# Substitutions in a minibinder for a PAS domain-containing protein

The target is a PAS domain-containing protein from Alphaproteobacteria.

Target sequence: MMAAVAKPFELFEATIAHRAFLDLDPDAPDFGFFRPLLQYWTDRRGVRVAPARADLDPLELPPALLPHVLLIDVEHDPVDFRYRLAGTAADTIHGQSLKGVRILDLRPEPFARTLHVDLVRMTADLAVQFTELSFTNREDKTRRYRVLRLPLCDETGRLTMILVLADHGAITR

Starting binder sequence: MKHKTDEEFIAFAKELYKLRVKVEGESKIDEEEFAQSLLKRHKNLFLEDGKLYLVDEDGKEEYLLDFNDN

Co-folded model of the target and the binder:
Amino acid sequence: MMAAVAKPFELFEATIAHRAFLDLDPDAPDFGFFRPLLQYWTDRRGVRVAPARADLDPLELPPALLPHVLLIDVEHDPVDFRYRLAGTAADTIHGQSLKGVRILDLRPEPFARTLHVDLVRMTADLAVQFTELSFTNREDKTRRYRVLRLPLCDETGRLTMILVLADHGAITR
Amino acid sequence: MKHKTDEEFIAFAKELYKLRVKVEGESKIDEEEFAQSLLKRHKNLFLEDGKLYLVDEDGKEEYLLDFNDN
Repeated sequence: MMAAVAKPFELFEATIAHRAFLDLDPDAPDFGFFRPLLQYWTDRRGVRVAPARADLDPLELPPALLPHVLLIDVEHDPVDFRYRLAGTAADTIHGQSLKGVRILDLRPEPFARTLHVDLVRMTADLAVQFTELSFTNREDKTRRYRVLRLPLCDETGRLTMILVLADHGAITR
Repeated sequence: MKHKTDEEFIAFAKELYKLRVKVEGESKIDEEEFAQSLLKRHKNLFLEDGKLYLVDEDGKEEYLLDFNDN
């Protein structure tokens, strides 16, 4: 029987233990997965705080990264966040097609609230975020889920989208 | 390989570009420039029904992205 084949991975079945902002150290061994995206984004922004969406094309990234890429629309008045694009690994981890889904509608609710708070922070400071979510799975193994989030701004410098690369492989290995 | 010639790949890449613009919005990257850049990097990509795939070393198709509307 083809029951529950799309069952979410450990993230949705685990107790979330810790949430940290990490320093950006591009030369760290465990940053290598994220470096192509950070370098691309940095090259495209030039001297600005952030590039515009029109300056980038996620399809210029190595294809192996695409299942792990997400693009979040930033809404204003009121502030809200919704996925525009999500790679297939992201959909698998969340057990649903993420395109069009509000961040606050993600499950489990504590994950959604934590993510929402982080994205609200970015609307104010426009800072690159490198975060780690630590959790213990059903086998009592600690997993570290790392995510790089990069602001995209309009010509006035206001946040319009957030480009995301998440290391889903660290969860499933 | 899904595309037998560079010309077939370029036609696919331009189709992909148009789908990307439709879904994700306007790009400052020119369509021809995009297609030539993509050709240099990954000849083993293809589209089927608005879905982007990669053919790996073993000939297995890996599903990467879906450009269809929800």

Every structure and every effect on binding described here is a computational prediction, not a measurement.

## F34->W

Could F34->W cost the binder some of its grip on the target? No, the predicted grip tightens. In the binder's second helix, F34 rests against target D57 and L59. Tryptophan keeps both contacts and adds a hydrogen bond to D57, while binder L38 also comes to touch L59. The gain plausibly comes from the indole ring, which offers both a packing surface and a hydrogen-bond donor. This variant becomes the incumbent, the best design so far and the base for the next substitution.

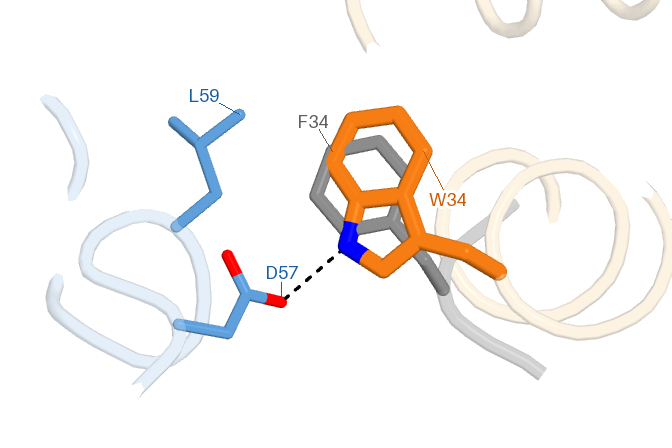
F34->W beside target D57 and L59, with the old side chain gray, the new one orange and target residues blue. Dashes in these pictures mark polar contacts in a single prediction; only those that persist from model to model count as bonds in the text.

## E24->M

Does the E24->M variant retain less affinity than the incumbent? No, it is predicted to hold far more. E24, in the binder's first helix, forms a salt bridge with target R53 and touches L85. Methionine gives these up, but still lies against R53 and reaches target P58 and L71. This patch seems to reward nonpolar packing more than charge pairing, perhaps because stripping water from a glutamate is costly. M24 joins W34 in the incumbent.

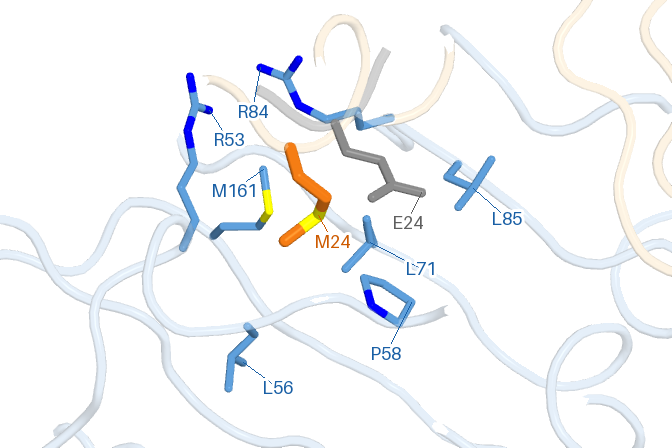
E24->M among target R53, P58, L71 and L85.

## R20->H, W34->H, L64->R and L65->Y

If the binder carried R20->H, W34->H, L64->R and L65->Y, would its binding get stronger? No, it is expected to weaken greatly. In the incumbent, binder R20 and W34 engage target D57 and L59 from the helices, while binder L64 and L65, on the third strand, cover target L66, P67 and L85. The variant cannot be placed reliably on the target. Disturbing both areas at once may be too much, though no single substitution can be blamed.

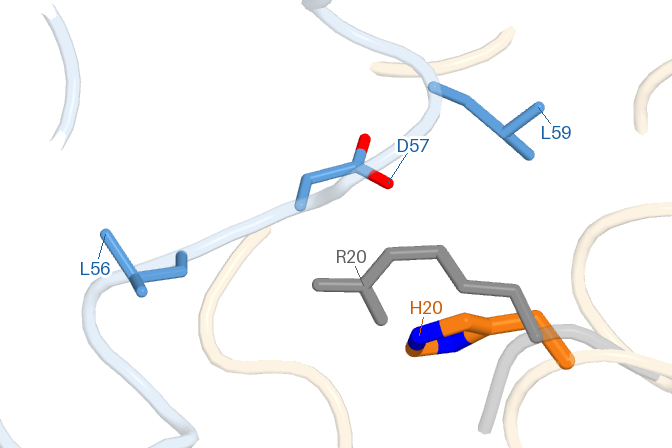
R20->H near target L56, D57 and L59, with the variant laid onto the incumbent's pose.

## L16->V, K22->F, E26->H and K28->R

Should the combination of L16->V, K22->F, E26->H and K28->R be avoided? Yes, predicted binding drops sharply. L16, in the binder's first helix, packs against target L59, which the shorter valine hardly reaches. Binder positions 22 and 26 stay peripheral. In the binder's loop, R28 keeps the salt bridge to target D55 but sits near the similarly charged target R48. Lost packing and repulsion could both contribute, and the incumbent stays.

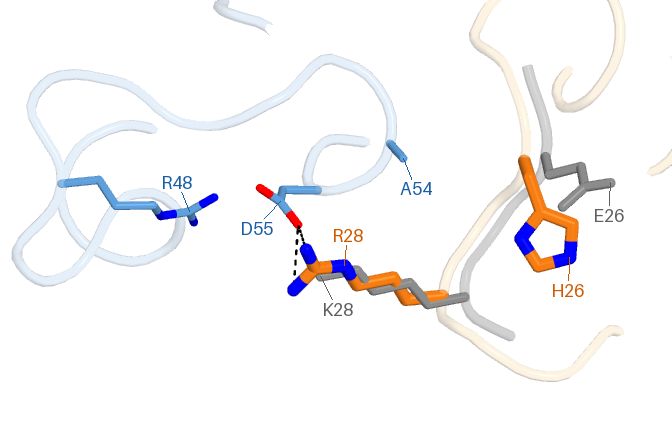
K28->R and E26->H near target R48, A54 and D55.

## E26->R

Would E26->R hurt how this binder sticks to the target? No, the prediction shows no real effect. This binder loop position only grazes target A54 with either side chain, which probably explains why even a charge reversal matters so little. E26 is kept.

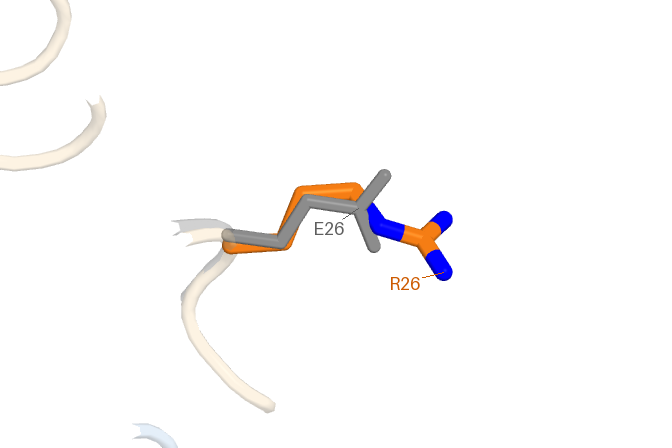
E26->R, with no target residue close enough to be drawn.

## K28->R, H42->V, N68->Y and N70->L

How do K28->R, H42->V, N68->Y and N70->L affect recognition of the target? Modelled recognition suffers badly. All four lie in binder loops: K28 pairs with target D55, H42 leans on target P63, N68 hydrogen-bonds to target K99, and N70 to both S97 and K99. The variant has no dependable bound arrangement, so its contacts cannot explain the loss. It is set aside.

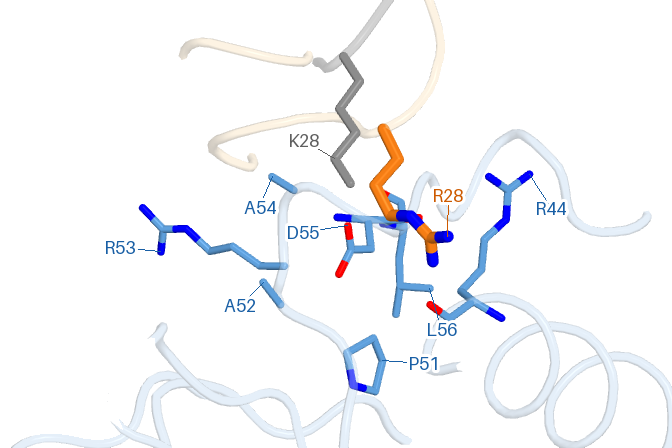
K28->R near target R53, A54 and D55, with the variant superimposed on the incumbent's pose.

## R20->H, Y63->F, L65->E and N70->I

Could R20->H, Y63->F, L65->E and N70->I cost the binder some grip? Yes, the computed grip loosens greatly, and where the variant would sit is uncertain. Binder R20 supplies a salt bridge to target D57 that a mostly neutral histidine is unlikely to replace. Glutamate at binder position 65 also puts a charge where leucine meets target L66 and L85. Both are reasonable suspects, although the changes beside target T88 and K99 cannot be excluded. The incumbent stands.

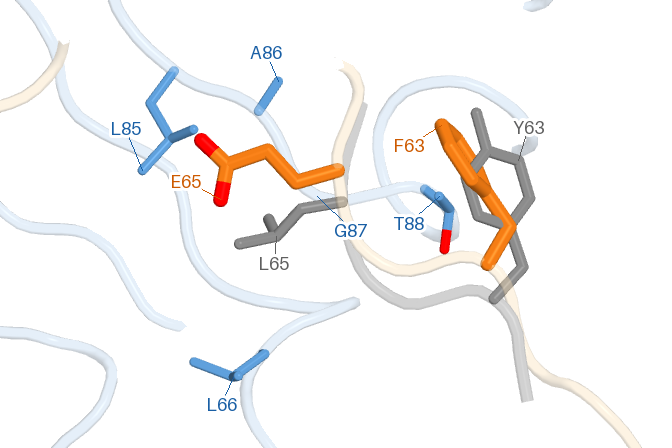
L65->E and Y63->F with target L66, L85 and T88.

## R20->Y, E26->H, L65->W and D69->N

Does the variant with R20->Y, E26->H, L65->W and D69->N retain less affinity? No, its predicted affinity is about the same. Binder Y20 replaces the salt bridge to target D57 with a hydrogen bond, and binder L16 loses its packing against target L59. Meanwhile, binder W65 keeps target L66 and L85 and extends to P58 and L59. Gains and losses may cancel, and none of these substitutions is carried forward.

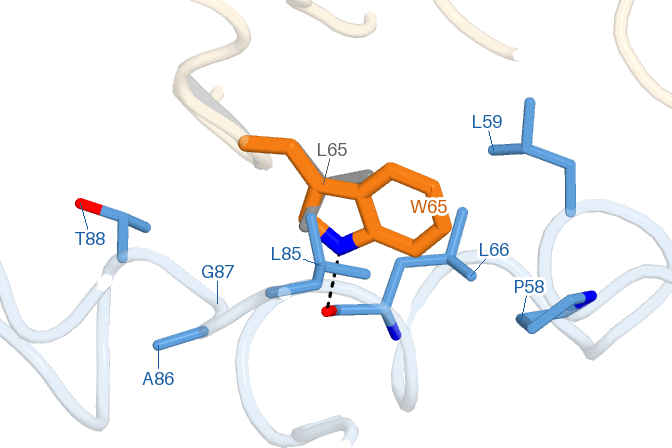
L65->W among target P58, L59, L66 and L85.

## R41->G, L54->D, L64->M and D69->K

With R41->G, L54->D, L64->M and D69->K, would binding get stronger? No, it is predicted to be much weaker. R41, in the binder's second helix, hydrogen-bonds to the backbone of target L59 and lies against E60. Glycine does neither and may also destabilize the helix. Binder positions 45 and 54 lose their packing against target P63, although binder M64 now reaches it. The damage may be shared among these changes, and the variant is dropped.

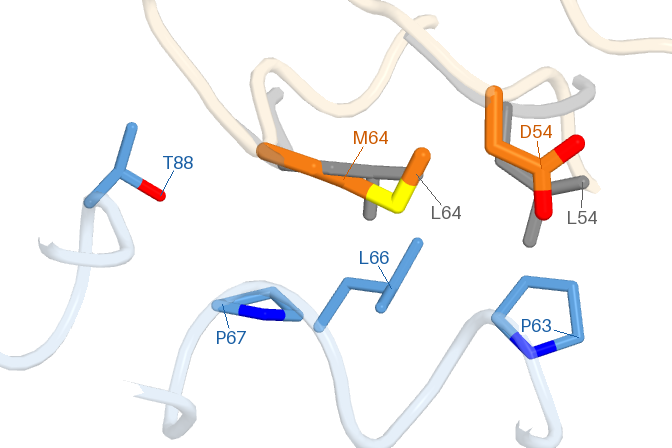
L64->M and L54->D beside target P63, L66, P67 and T88.

## N70->Q

Should N70->Q be avoided? Not necessarily, as it is computed to be neutral. The binder's last residue hydrogen-bonds to target S97 and the backbone of K99, whereas glutamine merely brushes them. Bonds at a chain end, where motion and water compete with them, may be worth little. N70 stays.

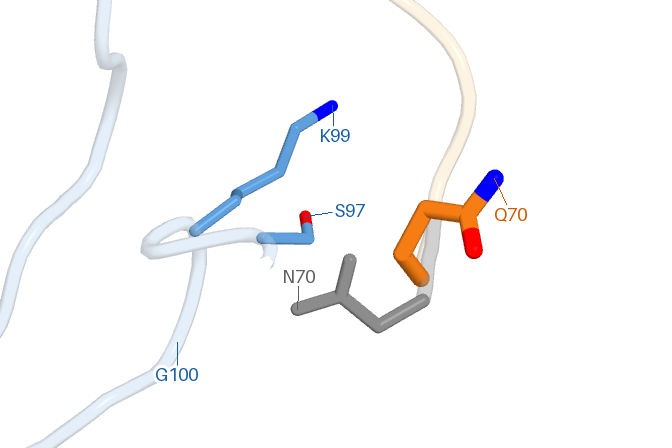
N70->Q near target S97, K99 and G100.

## Y63->F, D66->L, N68->L and D69->G

Would Y63->F, D66->L, N68->L and D69->G hurt how the binder sticks? Yes, they are predicted to hurt a great deal. Binder F63 preserves the contacts with target T88, but binder positions 66 and 68 lose their backbone hydrogen bonds to target K99. Farther away, binder V23 loses its packing against target R84 and L85. Replacing the tail's polar residues may unsettle the wider fit, and the incumbent remains.

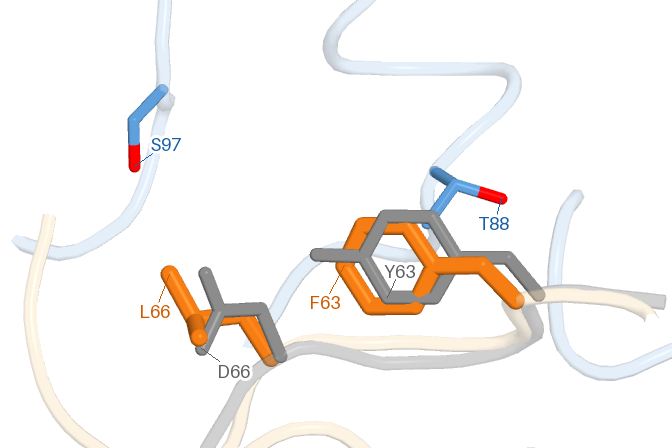
Y63->F and D66->L with target T88 and S97.

## L54->R

What does L54->R do to recognition of the target? Predicted recognition is essentially unchanged. From the binder's second strand, leucine touches target P63, while arginine touches both P63 and A64. The nonpolar stem of arginine can apparently stand in for leucine here. The substitution is not adopted.

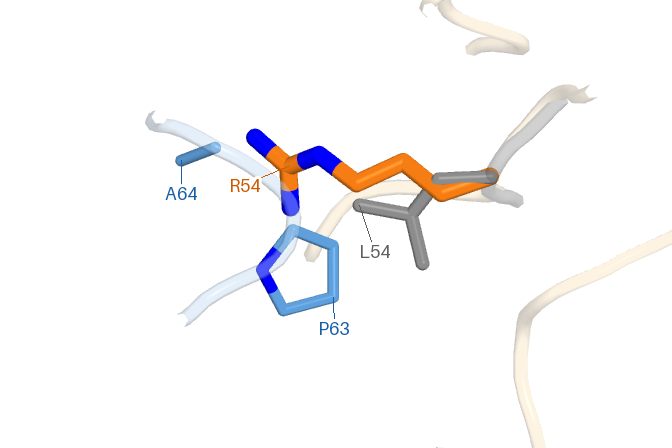
L54->R beside target P63 and A64.

## D66->Q

Could D66->Q cost the binder some grip? Yes, the modelled grip loosens. D66, on the binder's third strand, makes a backbone hydrogen bond to target K99, while glutamine only skims target L85. Binder V23 also loses its bond to target R84, and binder L45 its contact with target P63. A small shift across the interface may outweigh a new salt bridge from binder D69 to target K99. D66 is retained.

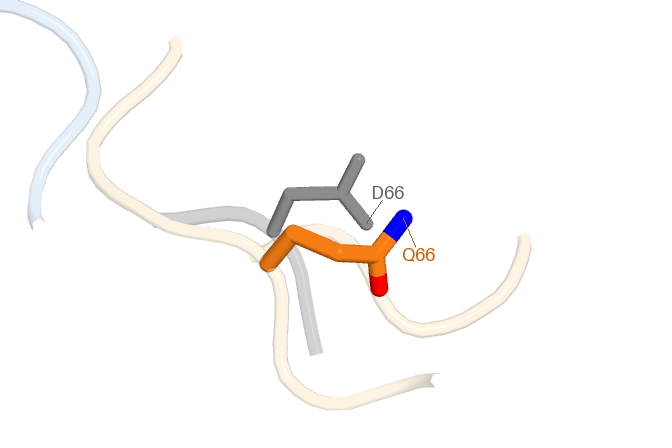
D66->Q, with no target residue near enough to be shown.

## N68->F

Does the N68->F variant retain less affinity than the incumbent? Yes, it is predicted to retain less. This binder loop position keeps its backbone hydrogen bond to target K99, and the ring finds no new packing. Other hydrogen bonds come and go elsewhere, leaving no clear explanation. N68 stays.

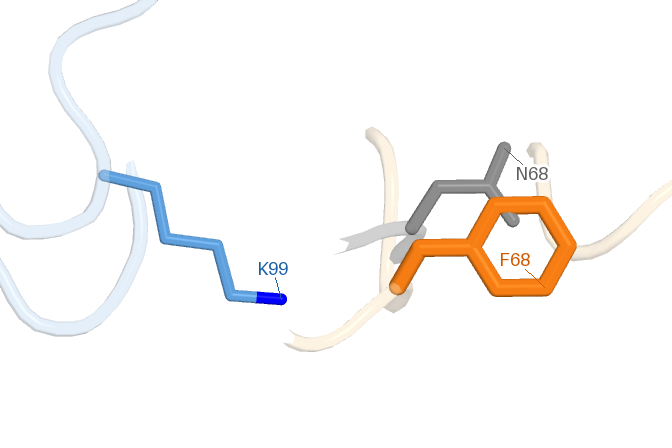
N68->F next to target K99.

## M24->F, H42->N, L54->A and Y63->L

If the binder carried M24->F, H42->N, L54->A and Y63->L, would its binding get stronger? Yes, it is expected to strengthen. Binder F24 keeps methionine's contacts with target P58 and L71, adds L59 and L85, and trades packing against R53 for a backbone hydrogen bond. Binder N42 still touches target P63 and binder L63 still holds target T88, while binder A54 makes no lasting contact. Fuller coverage of the nonpolar patch by phenylalanine is a plausible cause, but no variant isolates it. All four substitutions enter the incumbent.

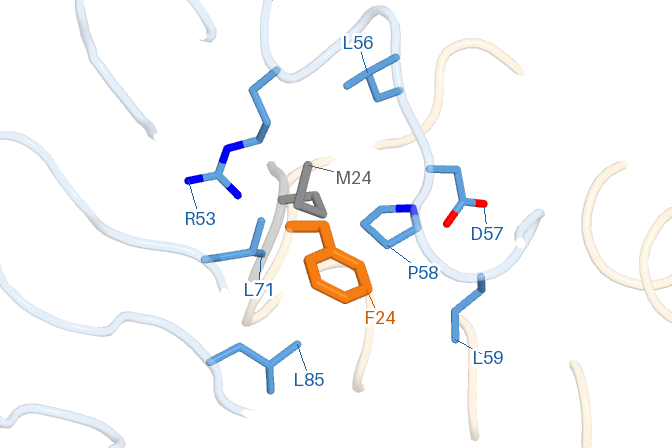
M24->F among target R53, P58, L59, L71 and L85.

## L65->Q

Should L65->Q be avoided? Yes, computed binding drops steeply. On the binder's third strand, glutamine still meets target L66 and L85 and even adds a hydrogen bond to the L66 backbone. That bond probably cannot repay the cost of burying a polar amide between leucines. This fits the earlier variants, where tryptophan here belongs to a neutral set and glutamate to a damaging one. L65 is kept.

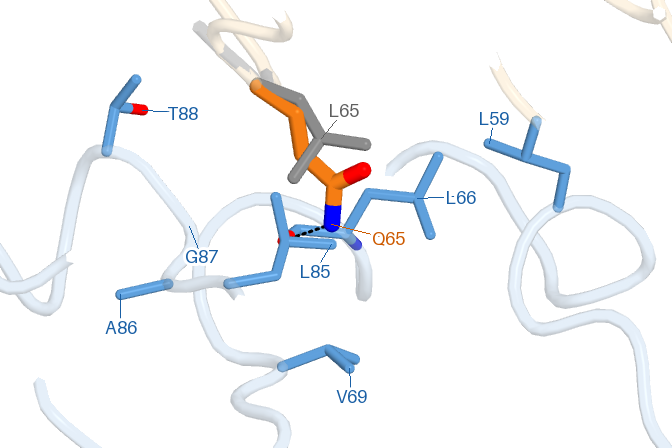
L65->Q among target L59, L66, L85 and T88.

## R20->Y

Would R20->Y on its own hurt how the binder sticks? Yes, it is predicted to hurt severely. R20, in the binder's first helix, forms a salt bridge with target D57 and lies along L59. Tyrosine loses both interactions, though it touches target D57 and P58 and bonds to the L56 backbone. The charge pair therefore seems valuable. The earlier neutral variant containing Y20 has different surroundings, including binder W65, which may compensate. R20 remains.

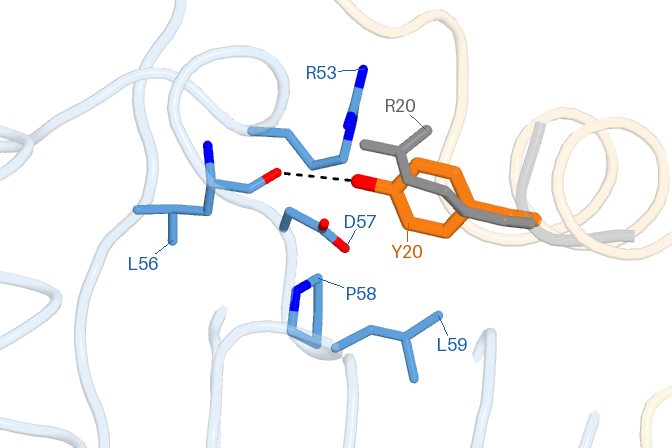
R20->Y beside target L56, D57, P58 and L59.

## L16->I

How does L16->I affect recognition of the target? Predicted recognition suffers greatly. In the binder's first helix, leucine packs against target L59, but isoleucine scarcely reaches it, much like valine earlier. Both replacements branch close to the backbone, which changes their reach and suits a helix less well. Since the neutral W65 variant also loses this contact, strain within the binder may contribute. L16 is kept.

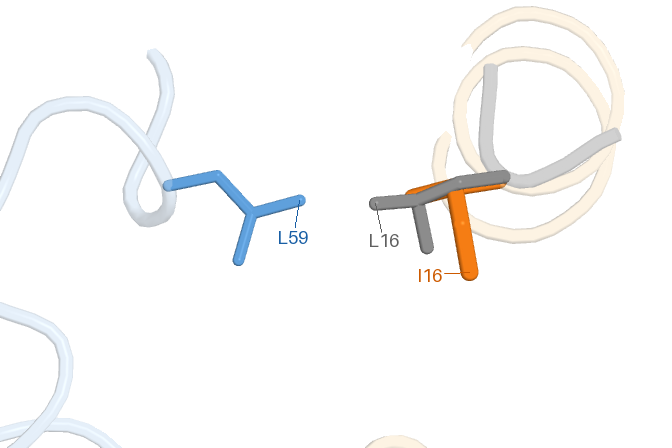
L16->I next to target L59.

## The design with M24->F, F34->W, H42->N, L54->A and Y63->L

The best design carries W34, N42, A54, L63 and F24, the last reached from glutamate by way of methionine. It is predicted to bind far better than the starting design, and its interface is modelled with confidence.

Final binder sequence: MKHKTDEEFIAFAKELYKLRVKVFGESKIDEEEWAQSLLKRNKNLFLEDGKLYAVDEDGKEELLLDFNDN

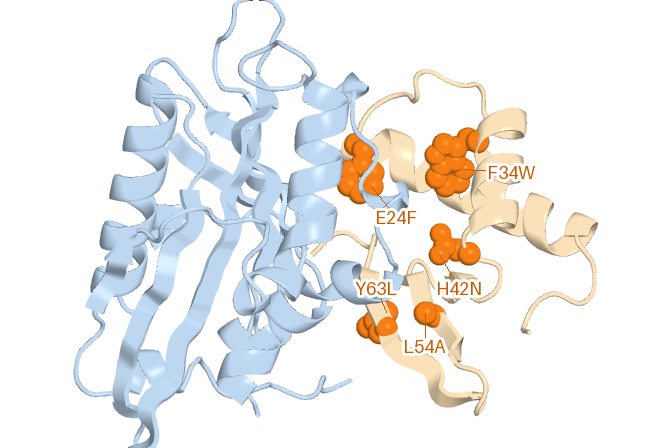
The whole final complex, with the target pale blue, the binder pale orange and side chains that differ from the start as orange spheres.

The predictions favor nonpolar coverage of target P58, L59, L66, L71 and L85. That calls for methionine or phenylalanine at binder position 24, a hydrophobic side chain at 65, and leucine at 16. Beside this patch, target D57 is best served by a salt bridge from binder R20 and a hydrogen bond from binder W34.

Around that core, binder K28 pairs with target D55, binder R41 bonds to the backbone of target L59, and binder L63 and L64 make backbone hydrogen bonds to target T88. These positions change only in groups, so their individual needs are less certain. Binder positions 26, 54 and 70 each tolerate the single substitution tried.

The predictions argue against polar or charged side chains at binder positions 24 and 65, branching next to the backbone at 16, and an uncompensated loss of R20. They also favor leaving the binder's small polar D66 and N68 in place.